Designing a minibinder against a Methanomicrobiales PIN domain protein

The target is a PIN domain protein from Methanomicrobiales.

Target sequence: MSGGINVYLIDTNIFLEYILKRQHVREVRDFFYRVDPALLHMTDFSLHTLGVIYLREQKAGDFLTFINEDILASGIRILSLDPDNFAKIAEVSTRFHLDFDDAYQYTIADLNNLTIVSYDRDFDRTEKGRREPQDLLT

Starting binder sequence: MSRFERLLVQLKKYIRKTERGELTEDDAADFLSVIEEMEAIDLDRFLENLSIGDMEVIRKVIKEMRQ

Structure prediction before any mutation:
């Protein structure tokens, strides 16, 4: 009964492109428009990082809008790592030469069998690799 | 107001109606027509005015109309 084969973990930098309207914002918007959010996941770490950025920029109201209108209203799922699996972060970091943040994201993606969507080329060193939004629009 | 801006007002109205469970079948047909026209005029501008939640509402309406 395995349908919907491609399920995704959306890395923090994808959301940063979206909220900061960077160079790739058009393909990121198109990706969010075309891909069913039931297939999309993000981590609590990504959400935390975005919150830190918003509040540091004195944009708490914009953060609340993002949470309500982009995350909660869309149904994008938020995943966290069970504390019993935190030791795995160190293993992943050492094995693939990832910093803690990338190793956290990878560990969640691996445990949940998710495809990583990211502009971070560091994931190219891993067994799962990564995809970019444009790769998924064709 | 430009044509695109008038369509955007109408689009947001239909999104709100859908969220409230108040979208009629006649409304749904017009909503789809507005979506298609705005995409044809300027897709990038269309998408930049939508939250991801708005996009999900639109996706569901398109899916229902195609059934």
């Amino acid at each position: 009964m395995s349908g919907g084969i491609n399920v995704y973990l959306i890395d923090t930098n994808i959301f940063l492109e979206y909220i900061l309207k960077r160079q790739h914002v058009r393909e990121v918007r198109d990706f969010f428009y075309r891909v069913d959010p039931a297939l999309l996941h993000m981590t609590d770490f990504s959400l935390h990082t975005l919150g830190v950025i918003y509040l540091r920029e004195q944009k708490a109201g914009d953060f609340l809008t993002f949470i309500n209108e982009d995350i909660l209203a869309s149904g994008i799922r938020i995943l966290s790592l069970d504390p019993d699996n935190f030791a795995k972060i160190a293993e992943v970091s050492t094995r693939f030469h990832l910093d803690f943040d990338d190793a956290y994201q990878y560990t969640i993606a691996d445990l949940n069998n998710l495809t990583i969507v990211s502009y971070d080329r560091d994931f190219d060193r891993t067994e799962k690799g990564r995809r970019e939004p444009q790769d998924l629009l064709t | 107001m430009s044509r695109f801006e008038r369509l955007l007002v109408q689009l947001k109205k239909y999104i709100r109606k859908t969220e409230r469970g108040e979208l009629t079948e006649d409304d749904a047909a017009d909503f789809l027509s507005v979506i298609e026209e705005m995409e044809a005029i300027d897709l990038d501008r269309f998408l930049e005015n939508l939250s991801i939640g708005d996009m999900e509402v639109i996706r569901k309406v398109i899916k229902e109309m195609r059934q």

All structures and outcomes here are computed predictions, and none has been tested by experiment.

Candidate 1. With valine in place of Leu47, in helix 3, the binder is predicted to bind less tightly than the starting design. Leucine rests against the target's Arg29, Asp30 and Tyr33, whereas the shorter valine misses Asp30. The salt bridge from binder Glu48 to target Arg29 also disappears. This site probably needs leucine's reach, and the starting design remains the template, the best design so far.

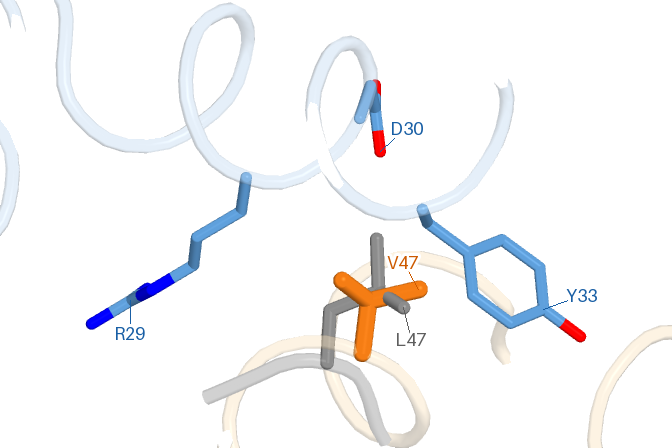
Valine in place of binder Leu47 near target Arg29, Asp30 and Tyr33, with the old side chain gray, the new one orange and target residues blue. The close-ups each come from a single predicted structure, whose polar contacts are dashed; the text follows the consensus of the predictions, so the two can differ.

Candidate 2. The variant with lysine in place of Glu56, in helix 4, is predicted to bind more strongly. Glutamate puts a negative charge close to the target's Asp36. Lysine keeps the contact with target Pro37 and also meets target Ser74, hydrogen bonding to its backbone. Binder Leu50 gains a backbone hydrogen bond to target Tyr18. Relief of charge repulsion is a likely reason for the gain, and this candidate becomes the template.

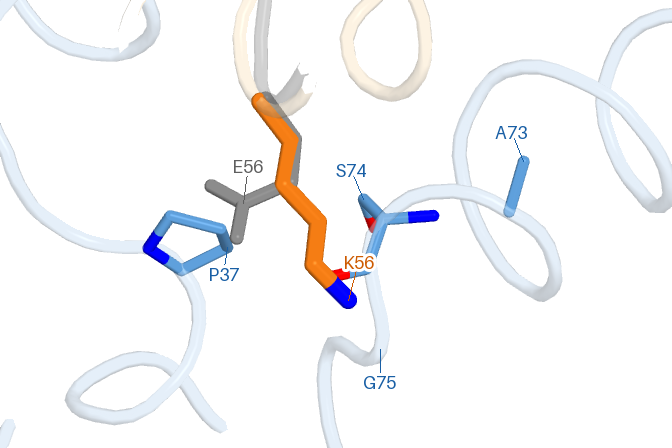
Lysine in place of binder Glu56, with target Pro37, Ala73, Ser74 and Gly75.

Candidate 3. Glutamate in place of Arg59, in helix 4, severely compromises predicted binding. Arginine lies against the target's Asp36 and donates a hydrogen bond to the backbone of target Tyr33. Glutamate loses that bond and sets like charges side by side, which a new salt bridge from binder Lys63 to Asp36 apparently cannot offset. Arg59 stays.

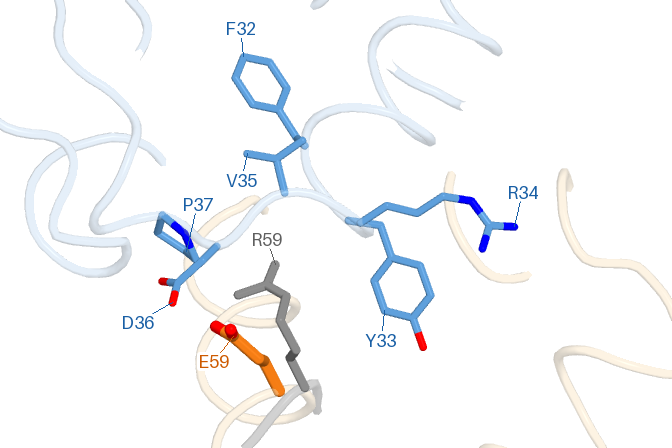
Glutamate in place of binder Arg59, with the target stretch from Phe32 to Pro37.

Candidate 4. With arginine in place of Ile52 and serine in place of Met55, both in helix 4, the binder is predicted to bind far less tightly. Ile52 nestles among the target's Tyr18, Phe32, Asp70, Ser74 and Ile76, while Met55 covers target Phe32 and Tyr33. The variant cannot be placed reliably on the target, so its contacts are unknown. Polar side chains probably suit this largely hydrophobic patch poorly, though we cannot divide the blame. Neither is kept.

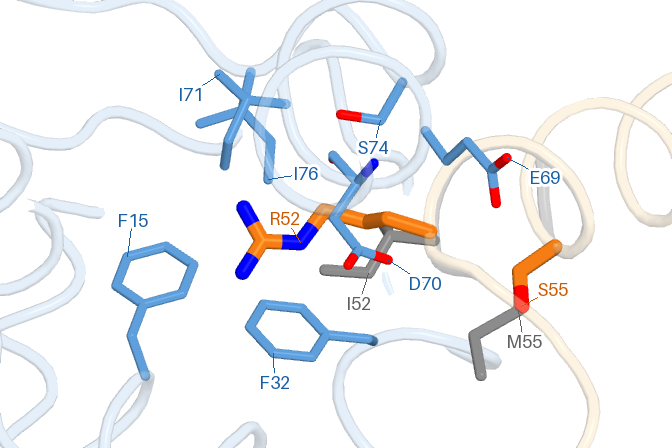
Arginine in place of binder Ile52 and serine in place of Met55, overlaid on the template's pose near target Phe32, Asp70, Ser74 and Ile76.

Candidate 5. All told, the variant with phenylalanine in place of Leu23 and valine in place of Glu39 is expected to bind more weakly. Binder position 23, in a loop, makes no lasting target contact with either residue. Glu39, in helix 2, hydrogen bonds to the target's Tyr33, which a valine side chain cannot do. That loss is a plausible cause, although an indirect effect of phenylalanine remains possible. The template stands.

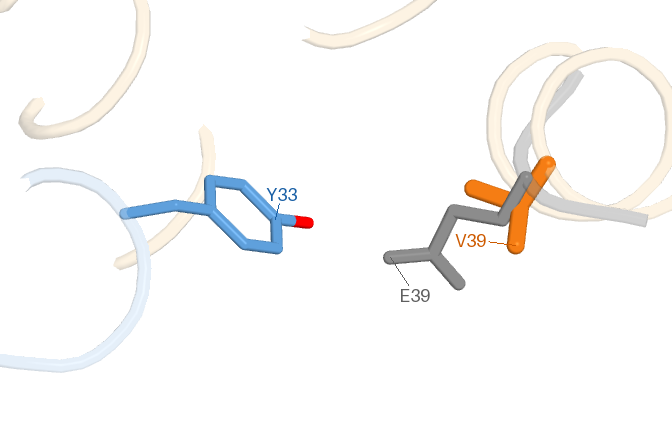
Valine in place of binder Glu39, with target Tyr33.

Candidate 6. Glycine in place of Leu47, together with valine in place of Ile62, sharply reduces predicted binding. Glycine only grazes the target's Arg29, and helix 4 position 62 gives up a marginal contact with target Tyr33. The binder's Phe46 also leaves Tyr33, and its Glu48 leaves Arg29. Glycine removes a side chain and tends to destabilize helices, so it is the likelier cause. Both substitutions are dropped.

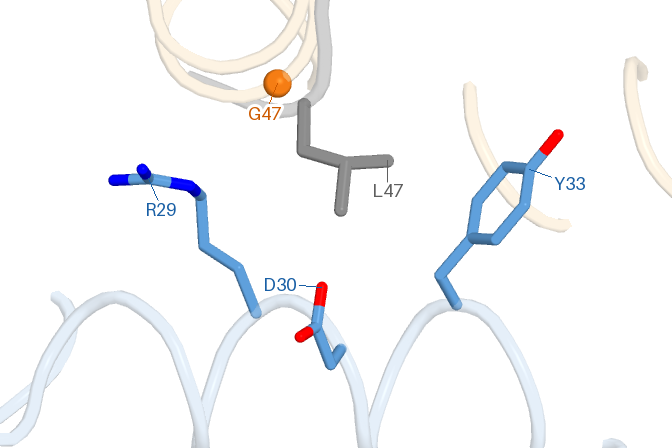
Glycine in place of binder Leu47, with target Arg29, Asp30 and Tyr33.

Candidate 7. With leucine in place of Asp44 and isoleucine in place of Leu50, the modelled binder holds the target less tightly. Asp44, in helix 3, forms a salt bridge with the target's Arg26; leucine keeps the contact but has no charge to pair. At loop position 50, the backbone hydrogen bond to target Tyr18 gives way to glancing contacts. Either change could contribute, and the template keeps both original residues.

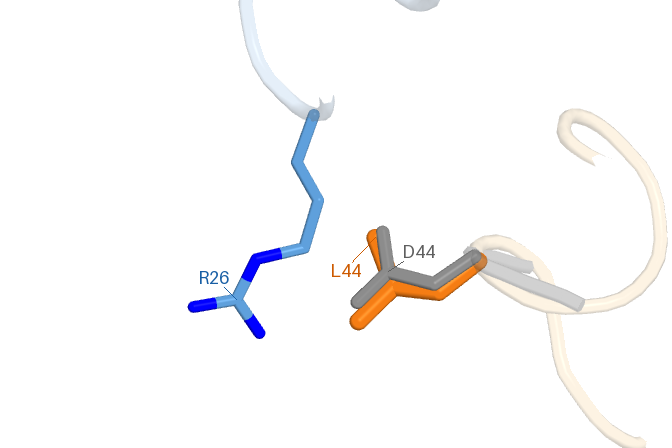
Leucine in place of binder Asp44, with target Arg26.

Candidate 8. The variant with valine in place of Leu50 is predicted to bind about as well as the template, which it does not replace. The backbone hydrogen bond to the target's Tyr18 goes, as does the bond from binder Lys56 to target Ser74. Candidate 7 loses both as well, so their apparent dispensability here points toward the Asp44 salt bridge as its more costly loss.

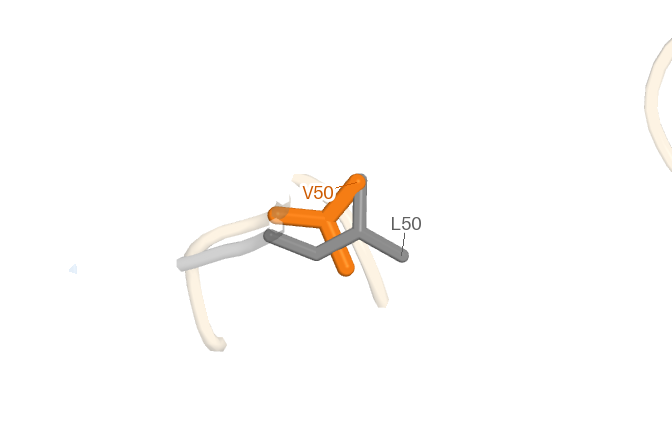
Valine in place of binder Leu50, with no target residue near enough to draw.

Candidate 9. Methionine in place of Leu47, combined with glutamate in place of Lys56, greatly weakens predicted binding. Methionine reaches the same target residues as leucine: Arg29, Asp30 and Tyr33. Glutamate restores the negative charge beside target Asp36, reversing the substitution of candidate 2. Repulsion probably explains part of the decline, but methionine may add its own cost. The template is unchanged.

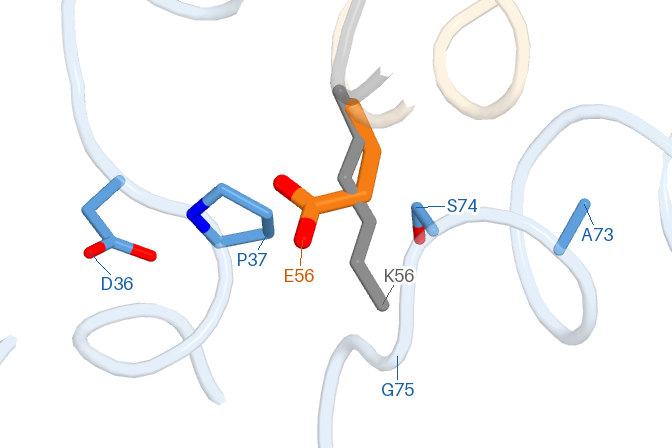
Glutamate in place of binder Lys56, with target residues including Asp36, Pro37 and Ser74.

Candidate 10. With alanine in place of Val61, in helix 4, the binder is expected to bind about as tightly. Neither residue consistently contacts the target, which plausibly explains the tolerance, even though some hydrogen bonds elsewhere are lost. We keep Val61.

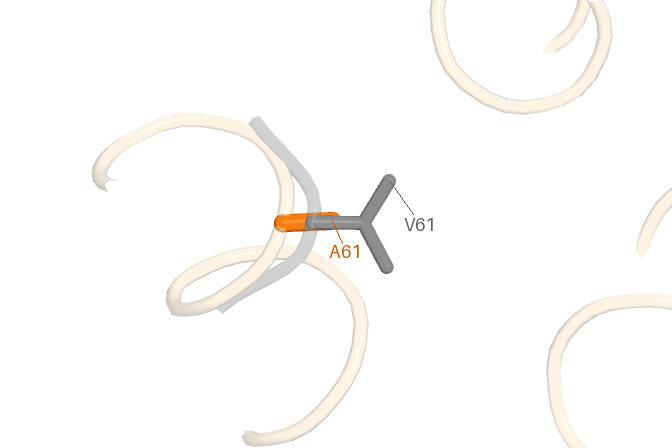
Alanine in place of binder Val61, with no target residue in drawing range.

Candidate 11. All told, the variant with phenylalanine in place of Glu48, in helix 3, binds more weakly in the prediction. The ring spreads across the target's Val25, Arg26 and Arg29, but gives up the salt bridge to Arg29. Broader contact is no guarantee of improvement: beside these arginines, an acidic residue seems to fit better than a bulky nonpolar one. Glu48 stays.

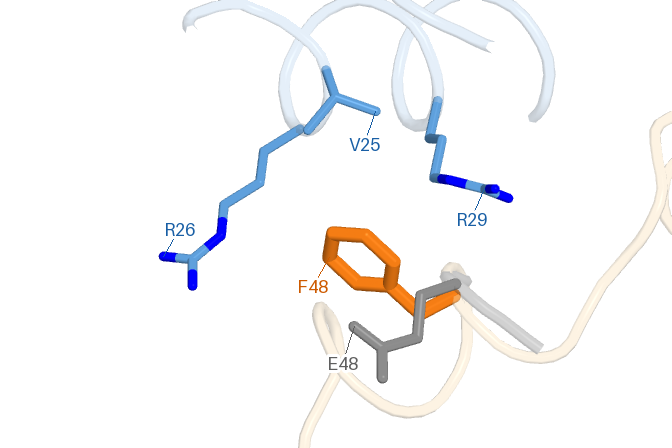
Phenylalanine in place of binder Glu48, with target Val25, Arg26 and Arg29.

Candidate 12. Tyrosine in place of Leu43, together with valine in place of Ile58, boosts predicted binding. Leu43, in helix 3, merely brushes the target's Arg34. Tyrosine lies against target Asp30 and Tyr33 and hydrogen bonds to Asp30. Valine, in helix 4, preserves isoleucine's contact with Tyr33. The gain comes despite losing the Glu48 salt bridge and the hydrogen bonds from binder Leu50 and Lys56. Tyrosine's ring and hydroxyl offer a plausible explanation, but neither substitution is tested alone. Both enter the new template.

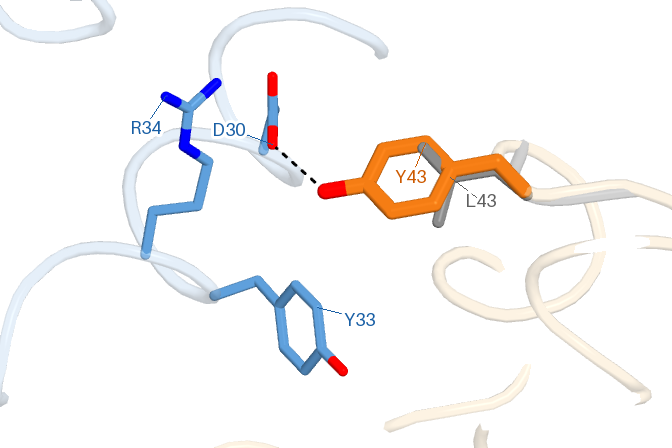
Tyrosine in place of binder Leu43, with target Asp30, Tyr33 and Arg34.

Candidate 13. With glutamine in place of Glu19 and valine in place of Ile62, predicted binding is essentially unchanged. Binder position 19, in helix 1, has no persistent target contact, and position 62 only skims the target's Tyr33 with either side chain. Such peripheral positions probably contribute little. Neither substitution is adopted.

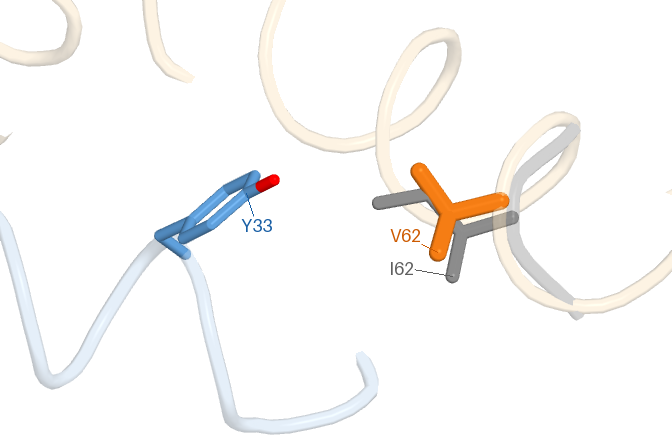
Valine in place of binder Ile62, with target Tyr33.

Candidate 14. The variant with methionine in place of Leu47 and histidine in place of Gly53 is predicted to bind far more weakly. Histidine, in helix 4, retains the backbone hydrogen bond to the target's Glu69 and adds one to target Ala73. Methionine, however, misses target Asp30, while binder Tyr43 and Phe46 lose Tyr33 and binder Glu48 loses Arg29. Helix 3 seems to sit less snugly, and either substitution could be responsible. The template stands.

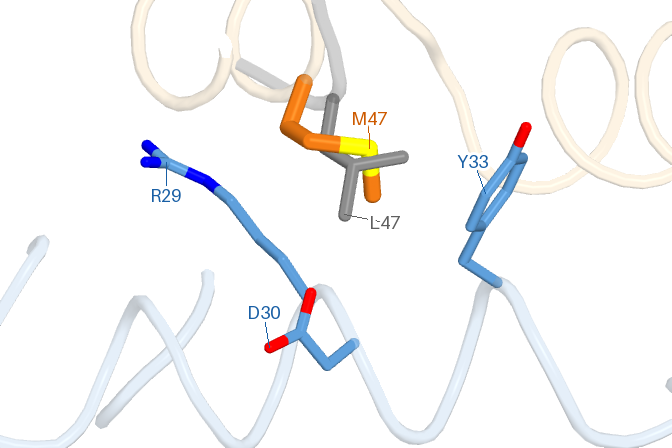
Methionine in place of binder Leu47, with target Arg29, Asp30 and Tyr33.

Candidate 15. Valine in place of Ile62, on its own, appears neutral for predicted binding and is not adopted. Only a faint contact with the target's Tyr33 is lost. Although the template has since changed, this supports the inference that glycine causes the decline in candidate 6.

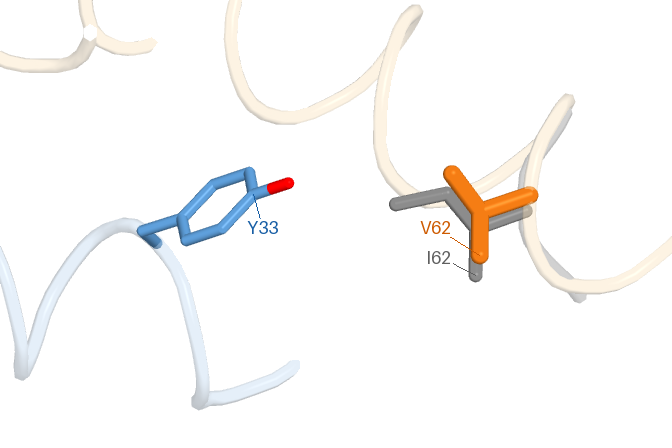
Valine in place of binder Ile62, shown beside target Tyr33.

Candidate 16. With glutamine in place of Met65, in helix 4, the binder is predicted to bind about as tightly. Neither side chain engages the target consistently, so the added polarity probably matters little. Met65 remains.

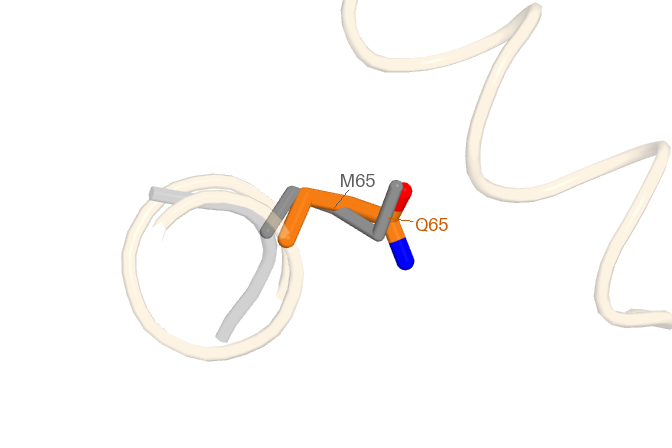
Glutamine in place of binder Met65, with no target residue close enough to show.

Candidate 17. All told, the variant with glutamate in place of the binder's own Asp30, in helix 2, is expected to bind much like the template. The substitution conserves charge at a position with no sustained target contact. It is not carried forward.

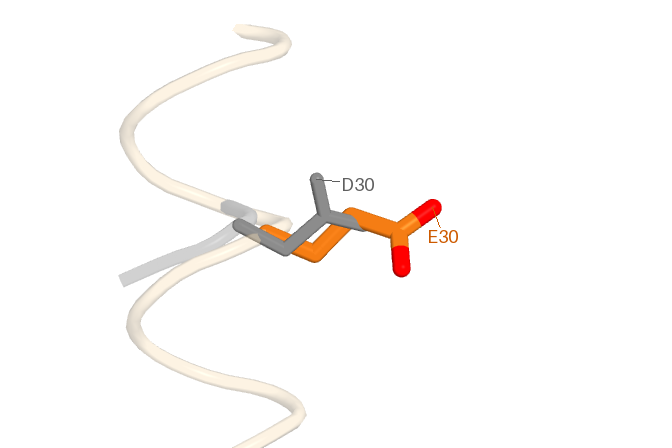
Glutamate in place of binder Asp30, with no target residue near enough to appear.

The best design overall is candidate 12, which carries tyrosine in place of Leu43, lysine in place of Glu56 and valine in place of Ile58. It has a confidently modelled interface and is predicted to bind far better than the starting design.

Final binder sequence: MSRFERLLVQLKKYIRKTERGELTEDDAADFLSVIEEMEAIDYDRFLENLSIGDMKVVRKVIKEMRQ

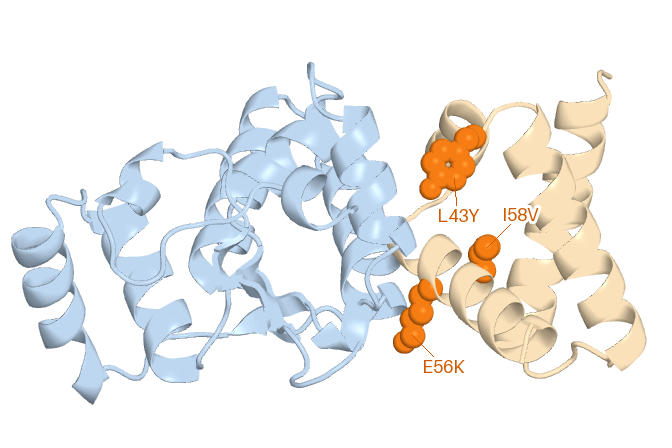
The whole final complex, with the target pale blue, the binder pale orange and side chains that differ from the start as orange spheres.

For this target, the predictions favor a hydrophobic center with well-matched polar edges. The binder's Ile52 and Met55 cover the patch around target Phe32, and its Tyr43, Phe46, Leu47, Met55 and Val58 gather around target Tyr33. Leucine is the preferred residue at 47: valine does worse, as does every combination containing glycine or methionine there. Binder Ser51 and Gly53 hold the backbone of target Glu69, and Gly53 is best retained.

At the edges, the predictions favor acidic residues at binder positions 44 and 48, facing target Arg26 and Arg29, and basic residues at 56 and 59, near target Asp36. Hydrogen-bonding side chains appear useful at 39, for target Tyr33, and at 43, for target Asp30. Binder positions 19, 30, 50, 61, 62 and 65 tolerate modest changes. The things to avoid are negative charge near target Asp36, a shortened side chain at 47, polar replacement of the hydrophobic pair at 52 and 55, and trading polar partnerships for nonpolar contact.